Substitutions in a minibinder against a DUF2623 family protein

The target was a DUF2623 family protein from Enterobacteriaceae.

Target sequence: MKNEFARGVMDGMKSQHPQEIAAFTDYRADYKRGFILGYCHQLERRYGEMALAAWKAGILTRRYGLDQALMREFFTDFRSERLVRSFNRGYQEAAALPAPGAAA

Starting binder sequence: ESAFELFIRQLTDFIEELDDDESKELKKAIREVIDEAEERHRSGGPSVAFPEFLERFAKYMEKGMKIIERQERRRRR

Co-folded model of the target and the binder:
């Protein structure tokens, strides 16, 4: 299948371990974007909370090295800034994660 | 490229991968998603609609993947 975004969406909807995709540089940016959106769809269906999905999308956007502003647009809602704030919070929290070997 | 432009490009690319003969109804359904997205974008009113579009896109893409897999199985024989 040629469409990397579509493949990413399908894999994201099935994934239980989204963090590990960041370790595999064989995946293109389109795949990673699709993966994030598919995983968010899975979370929204499971928990009924789009703010939770937006928060996770922010975390994964940073971990996958994707552009924050582009991915944030998928969560823009003119009626409320709740999803955008959750996305931005996740993105910022991913930067605060401990570096390897920093723990005692 | 904006998230809207990326989303439309990805849907268009997916339609082009599908065989016209087996995929007529699916391609029509996906084009309807594209048309709705463009109308909302032109109206300047996004986008709690994104979760709705993703749900429909995921459903249609699941069907398209099954069609592609069947086509590949037939070509191997």
């Amino acid at each position: 299948m040629k469409n990397e975004f579509a493949r990413g969406v399908m894999d994201g909807m099935k994934s239980q371990h989204p963090q590990e995709i960041a370790a595999f540089t064989d995946y293109r940016a389109d795949y990673k974007r699709g993966f994030i959106l598919g995983y968010c769809h899975q979370l929204e269906r499971r928990y009924g909370e789009m703010a939770l999905a937006a928060w996770k999308a922010g975390i994964l956007t940073r971990r996958y090295g994707l552009d924050q502003a582009l991915m944030r647009e998928f969560f823009t809602d003119f009626r409320s800034e709740r999803l955008v704030r959750s996305f931005n919070r996740g993105y910022q929290e991913a930067a605060a994660l401990p570096a390897p070997g920093a723990a005692a | 490229e904006s998230a809207f432009e990326l989303f439309i490009r990805q849907l268009t690319d997916f339609i082009e991968e599908l065989d016209d003969d087996e995929s007529k109804e699916l391609k029509k359904a996906i084009r309807e998603v594209i048309d709705e997205a463009e109308e909302r974008h032109r109206s300047g009113g996004p986008s709690v609609a994104f979760p709705e579009f993703l749900e429909r896109f995921a459903k249609y893409m699941e069907k398209g993947m099954k069609i592609i897999e069947r086509q590949e199985r037939r070509r191997r024989r």

All structures and binding effects described here were computed, and none was measured.

The first variant was p.Ala3Pro + p.Leu54Lys. In the starting design, which served as the reference, binder Ala3 in helix 1 lay against target Glu73 and Phe74, with a backbone hydrogen bond to Glu73. Binder Leu54 in helix 3 rested on target Leu37 and His41. The variant scored far below the reference and was dropped. No reliable pose emerged, but proline lacks a backbone NH to donate and lysine would bring charge to a largely nonpolar patch, so either could have hurt.

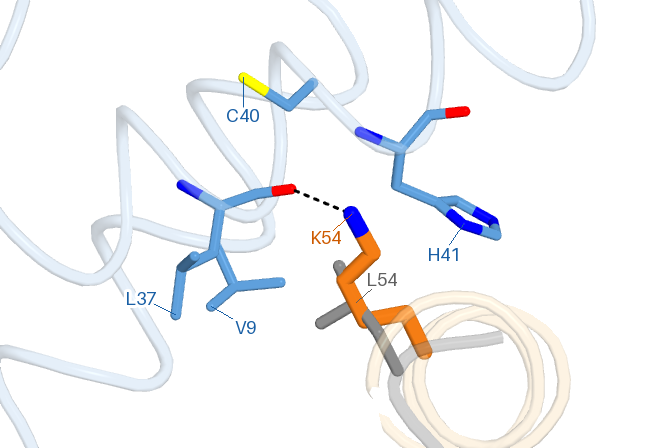
Binder p.Leu54Lys near target Val9, Leu37, Cys40 and His41, with the old side chain gray, the new one orange and target residues blue. Dashes in these pictures mark polar contacts in a single prediction; the text follows the consensus of the predictions, so the two can differ.

Next came p.Leu6Ala + p.Glu62Gln. Binder Leu6 had touched target Arg33, and binder Glu62 target Met10. Predicted affinity decreased, and the reference stayed. The binder could not be placed with confidence, so the loss of leucine's bulk was only a possible cause.

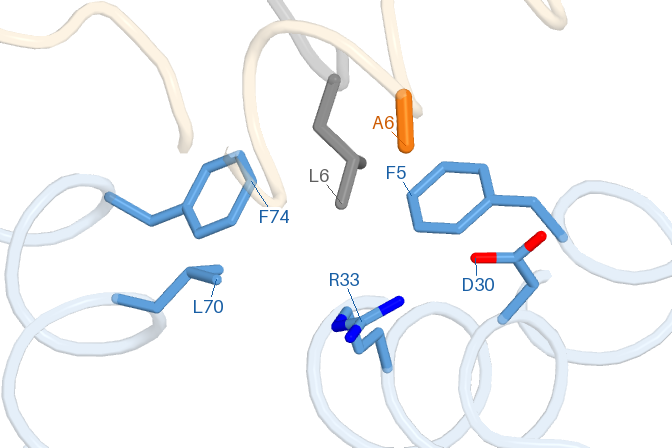
Binder p.Leu6Ala near target Phe5, Asp30, Arg33, Leu70 and Phe74.

In p.Gly45Leu + p.Val48Asp, both original residues were peripheral: binder Gly45, in a loop, grazed target Phe78, and binder Val48 in helix 3 grazed target Thr76. The pair scored level with the reference and was not kept. Asp48 met target Phe78, Leu45 found no lasting partner, and binder Phe50 lost target Leu37, apparently an even trade.

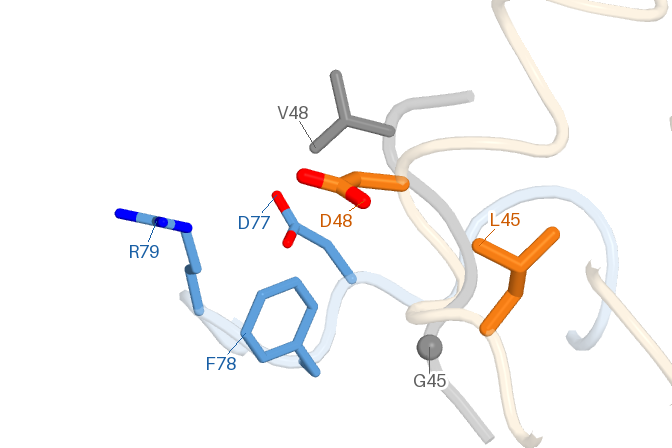
Binder p.Gly45Leu + p.Val48Asp near target Asp77, Phe78 and Arg79.

The variant p.Leu54Phe + p.Glu62Val replaced the leucine on target Leu37 and His41 and the glutamate on target Met10. Predicted affinity hardly moved, so the reference stood. The larger Phe54 added target Val9 and Gly38 to leucine's contacts, while Val62 only brushed target Met13. A gain at one site may have offset a loss at the other.

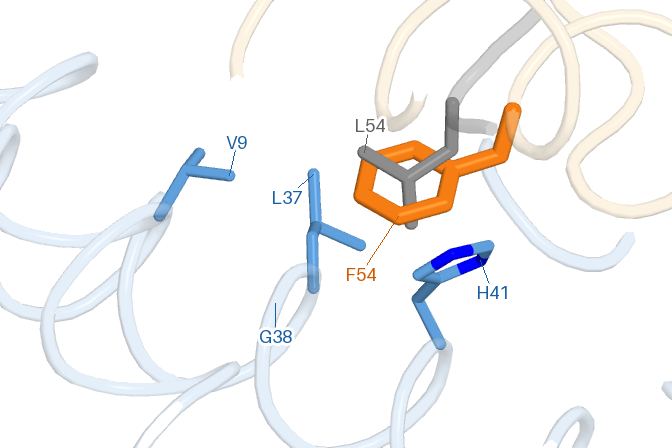
Binder p.Leu54Phe among target Val9, Leu37, Gly38 and His41.

Then came p.Glu17Tyr + p.Ala58Lys. Binder Glu17 in helix 1 had lain against target Met1 and Lys2 and hydrogen-bonded to the backbone of Lys2 and Asn3, while binder Ala58 in helix 3 touched target Met13. The modelled interface was about as good as before, and neither substitution was retained. The pose changed, however: Tyr17 sat on target Ala6 and Met10, and Lys58 reached target Phe74 and the Thr76 backbone. This therefore said little about their fit in the original pose.

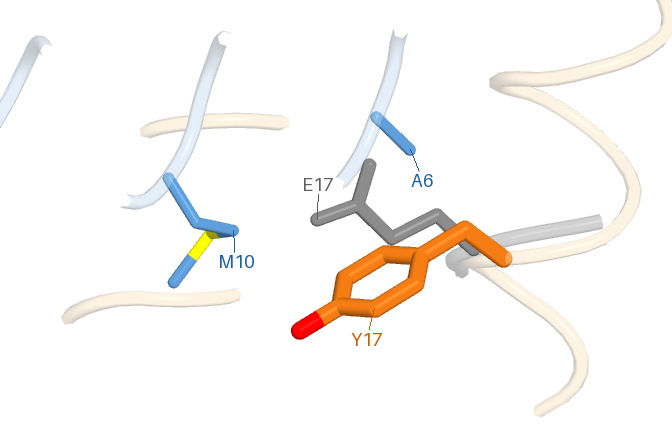
Binder p.Glu17Tyr near target Ala6 and Met10, with the old binder laid onto the new pose.

With p.Phe7Ile + p.Glu62Ser, the binder gave up a helix 1 ring that skimmed target Phe74 and the glutamate on target Met10. It scored about the same and was set aside. Ile7 nestled against target Phe5 and Phe74, and Ser62 kept the Met10 contact, suggesting that smaller side chains sufficed here.

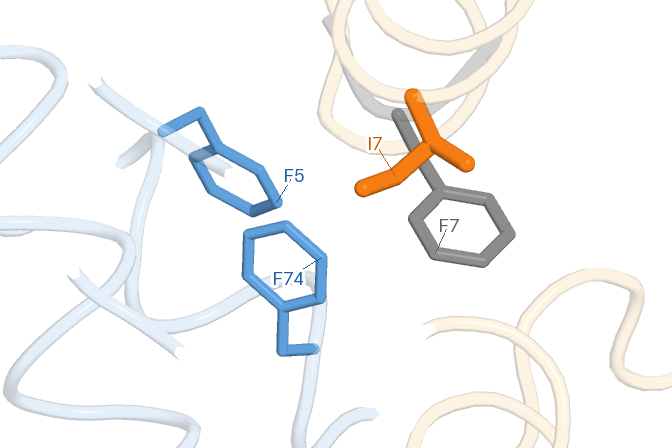
Binder p.Phe7Ile beside target Phe5 and Phe74.

The variant p.Glu17Asp + p.Leu54Met altered the binder's contacts with the target's first three residues and with target Leu37 and His41. Predicted affinity was essentially unchanged, and the reference remained. The shorter Asp17 scarcely reached its partners, whereas Met54 preserved leucine's contacts and binder Phe50 gained target Cys40 and Met50. Position 54 seemed to accept various hydrophobic shapes.

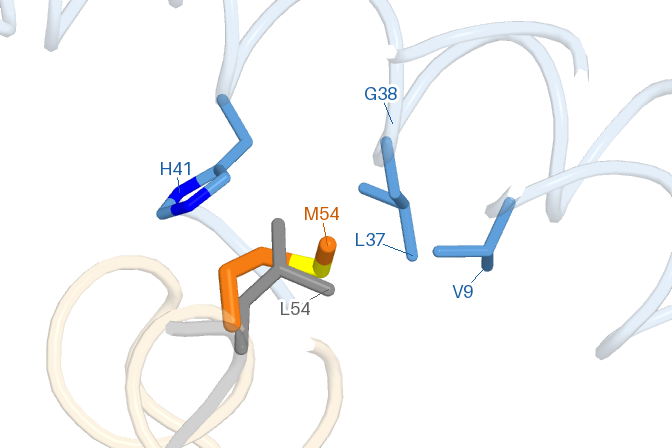
Binder p.Leu54Met among target Val9, Leu37, Gly38 and His41.

In p.Leu6Val + p.Met65Leu, the old leucine had touched target Arg33, and the helix 3 methionine target Met1 and Met10. The variant scored below the reference and was discarded, with no trustworthy pose. Both variants that shortened Leu6 had now lost ground, hinting that its reach mattered, though each carried a second substitution.

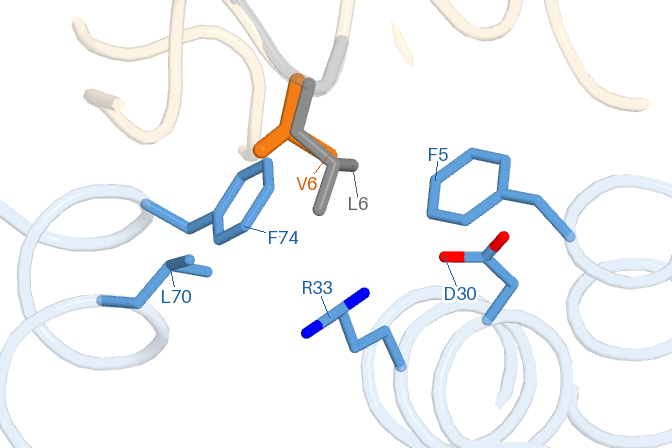
Binder p.Leu6Val near target Phe5, Asp30, Arg33, Leu70 and Phe74.

Next was p.Gln10Met + p.Met61Gln. Binder Gln10 in helix 1 had rested on target Phe5 and hydrogen-bonded to target Asp30 and, through its backbone, Asn3. Binder Met61 in helix 3 had covered target Ala6 and Met10. The modelled interface held steady, and the pair was not adopted. Met10 of the binder lost the Asp30 bond, but Gln61 bonded to the target's Ala6 backbone and added Val9 and Met13, perhaps compensating.

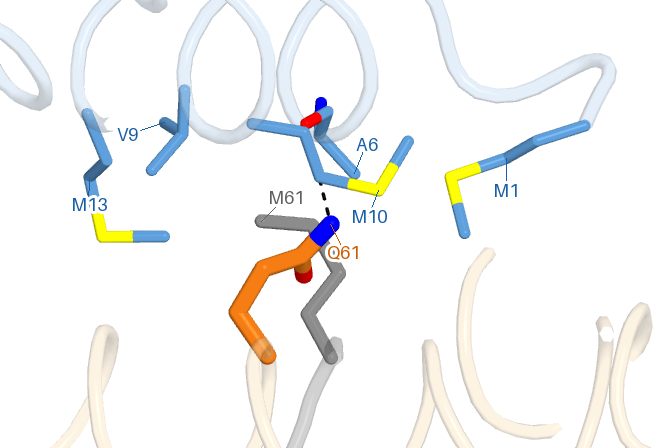
Binder p.Met61Gln near target Met1, Ala6, Val9, Met10 and Met13.

The variant p.Val48Met + p.Phe50Gln changed the valine grazing target Thr76 and the helix 3 ring on target Leu37 and Phe74. It scored on a par with the reference, which stayed. Gln50 made little contact, but Met48 took over target Phe74, and binder Ser47 and Ala49 met target Phe75. Neighbours apparently made up for the missing ring.

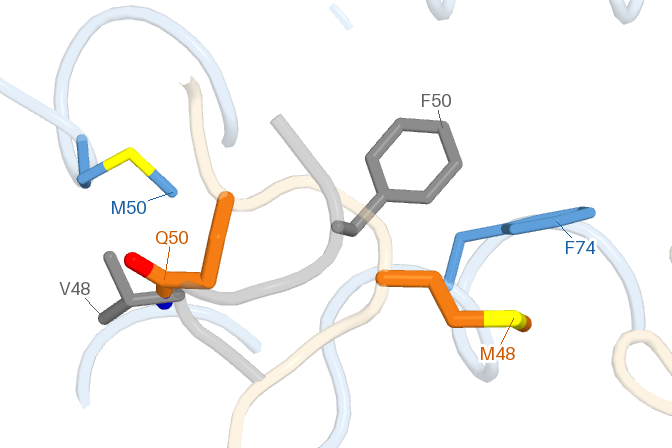
Binder p.Val48Met + p.Phe50Gln near target Met50 and Phe74, with the old binder laid onto the new pose.

Both substitutions in p.Ala3Leu + p.Phe50Trp enlarged residues touching target Phe74; the alanine had also met target Glu73, and the phenylalanine target Leu37. Predicted affinity decreased, and the pair was rejected. Crowding around Phe74 was plausible, but there was no dependable pose to confirm it.

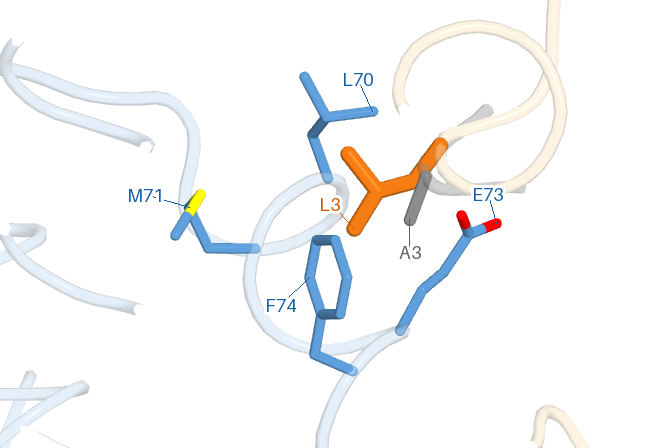
Binder p.Ala3Leu near target Leu70, Met71, Glu73 and Phe74.

In p.Pro51Tyr + p.Leu54Phe, the helix 3 proline had touched target Met50, and the leucine target Leu37 and His41. The modelled interface improved, and this variant became the reference. Tyr51 lay against target Met50 and Leu83 and hydrogen-bonded to target Asp77 and Arg79, while Phe54 again spanned target Val9, Leu37, Gly38 and His41. Tyrosine's ring and hydroxyl probably suited that mixed surface. Phe54 had earlier been neutral alongside p.Glu62Val, but neither substitution was tested alone.

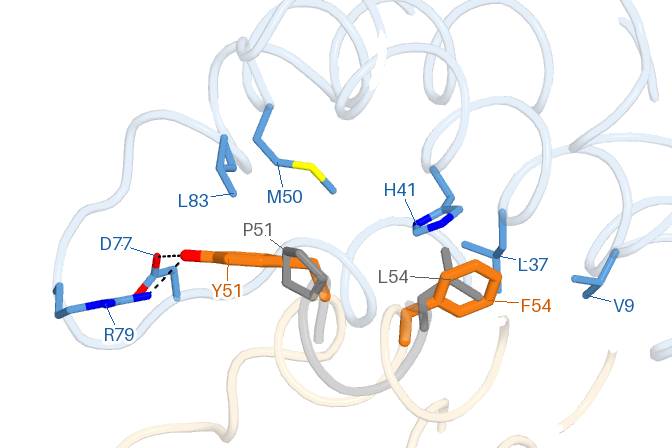
Binder p.Pro51Tyr + p.Leu54Phe with target Val9, Leu37, His41, Met50, Asp77, Arg79 and Leu83.

On that background, p.Glu17Arg + p.Glu55Val replaced the glutamate holding the target's first three residues and a helix 3 glutamate on target His41. Predicted affinity decreased sharply, so neither was kept. Arg17 only brushed target Met1. Val55 still touched His41, but binder Tyr51 lost its hydrogen bonds. Arginine may have been unwelcome near target Lys2 and the backbone NH groups, and valine's poor helix propensity may have disturbed its neighbours.

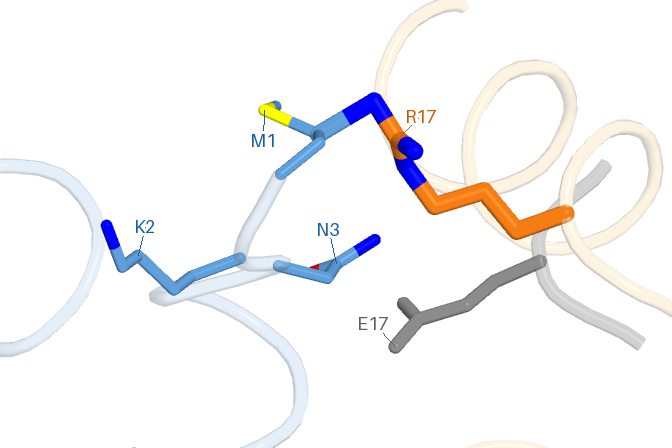
Binder p.Glu17Arg near target Met1, Lys2 and Asn3.

The next variant was p.Arg9Gln + p.Glu72Gly. Binder Arg9 in helix 1 by then only grazed target Asp30, and binder Glu72, late in helix 3, hydrogen-bonded to the backbone of target Met1. It scored below the reference and was dropped. Neither new residue held a contact, and binder Glu17 slipped off Met1. A looser grip on the target's amino terminus, or fraying of the helix at glycine, could have been responsible.

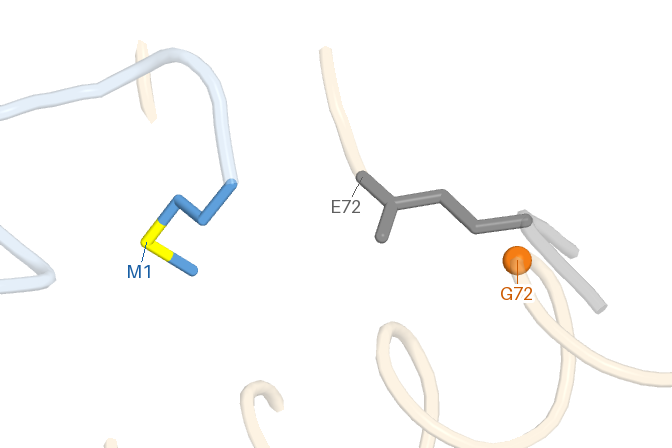
Binder p.Glu72Gly beside target Met1.

Then p.Phe50Met + p.Glu72Trp exchanged the ring on target Leu37 and Phe74 and the same glutamate at target Met1. Predicted affinity increased greatly, making this the new reference. Trp72 spread over target Met1, Ala6, Arg7 and Met10. Binder Met50 kept target Phe74, which also gained packing from binder Phe7 and a backbone hydrogen bond with binder Tyr51, although binder Phe54 lost target Gly38 and His41. The broad indole likely buried more nonpolar surface, and flexible methionine may have let the binder settle around Phe74.

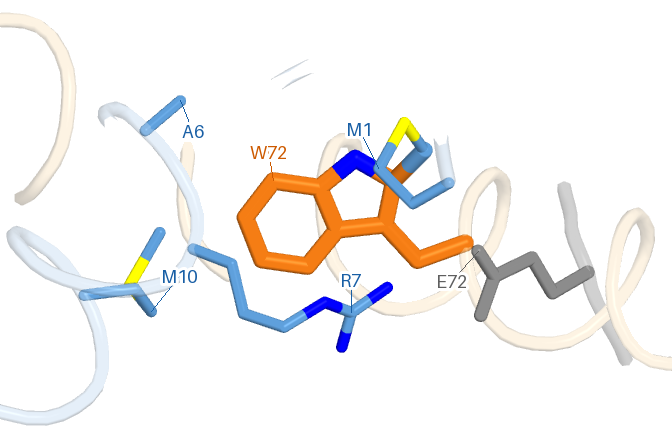
Binder p.Glu72Trp near target Met1, Ala6, Arg7 and Met10, with the old binder laid onto the new pose.

In p.Met50Trp + p.Ile68Leu, the methionine had touched target Phe74, and the helix 3 isoleucine target Met10. The modelled interface deteriorated markedly, and the reference was retained. Trp50 still met Phe74, but Leu68 had no stable contact, and binder Glu55 and Glu62 lost hydrogen bonds to target His41. Both variants containing Trp50 had fared poorly, so its bulk may have displaced helix 3, though the partner substitutions could also have been to blame.

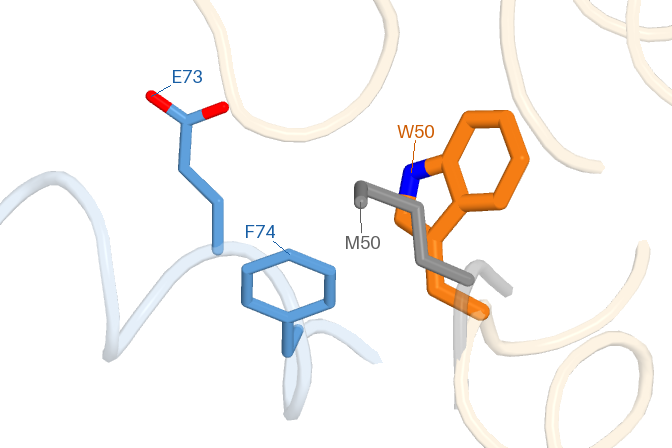
Binder p.Met50Trp beside target Glu73 and Phe74.

The variant p.Asp13Glu + p.Ile15Ala changed helix 1, where the aspartate skimmed target Asn3 and the isoleucine had no persistent target contact. It scored above the reference and replaced it. The new residues made no more contact than the old, while binder Gln10 gained a hydrogen bond to Asn3 and binder Arg76 came near the like-charged target Arg7. These contacts did not clearly explain the gain.

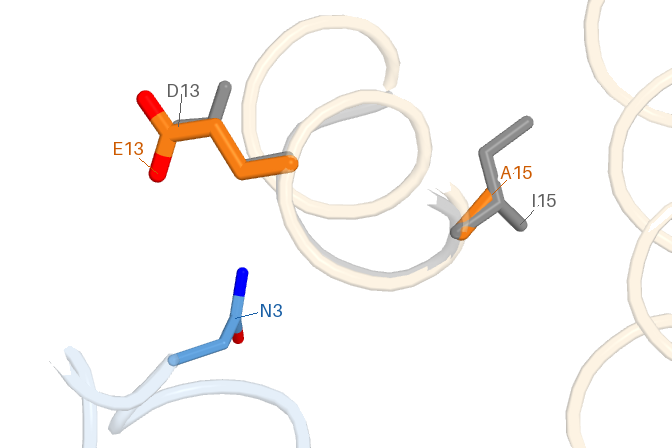
Binder p.Asp13Glu + p.Ile15Ala near target Asn3.

In p.Glu62Arg + p.Trp72Glu, the outgoing glutamate lay against target Met13, His41 and Arg45, with a hydrogen bond to His41 and a salt bridge to Arg45. The tryptophan covered target Ala6, Arg7 and Met10. This variant scored far below the reference and was discarded. Arg62 faced the positive charge of Arg45, and Glu72 held no contact, so repulsion and lost packing probably both contributed.

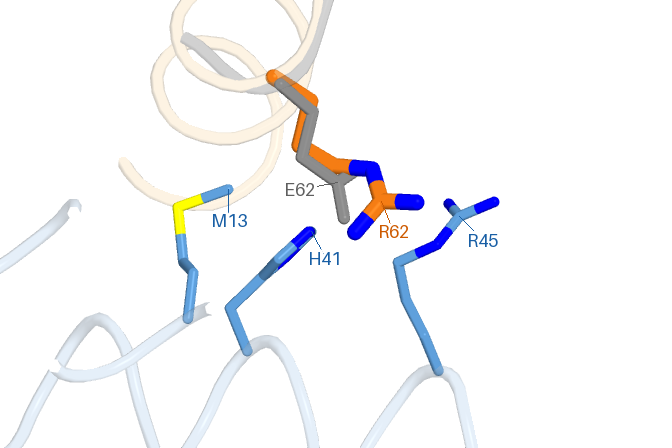
Binder p.Glu62Arg near target Met13, His41 and Arg45.

The best design thus carried p.Asp13Glu + p.Ile15Ala + p.Phe50Met + p.Pro51Tyr + p.Leu54Phe + p.Glu72Trp. It scored far above the start, and its interface was predicted with confidence.

Final binder sequence: ESAFELFIRQLTEFAEELDDDESKELKKAIREVIDEAEERHRSGGPSVAMYEFFERFAKYMEKGMKIIERQWRRRRR

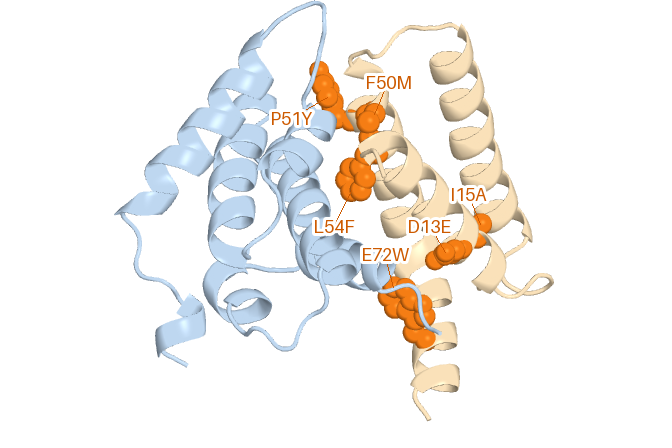
The final complex, with the target pale blue, the binder pale orange and side chains that differ from the start as orange spheres.

Overall, the predictions favored a hydrophobic face along binder helix 3: Tyr51 on target Met50 and Phe75, Phe54 on target Phe5, Val9 and Leu37, and Met61, Met65, Ile68 and a broad Trp72 around target Met10. Tyr51's early hydrogen bonds did not persist, so its ring may have mattered more. Around target Phe74, the favored binder had a small Ala3, Phe7 and a flexible Met50, with Leu6 nearby on target Arg33. Polar binder residues lined the edges, with Gln10 bonding to target Asn3 and Asp30, Glu17 to the Asn3 backbone, Glu55 and Glu62 to target His41, and Glu62 and Glu69 pairing with target Arg45 and Lys14, respectively.

The predictions disfavored binders with proline or leucine at 3, a shortened side chain at 6, tryptophan at 50, lysine at 54, arginine at 17 or 62, glycine at 72, or Trp72 returned to glutamate. Because substitutions always came in pairs, each of these single-position preferences remained an inference.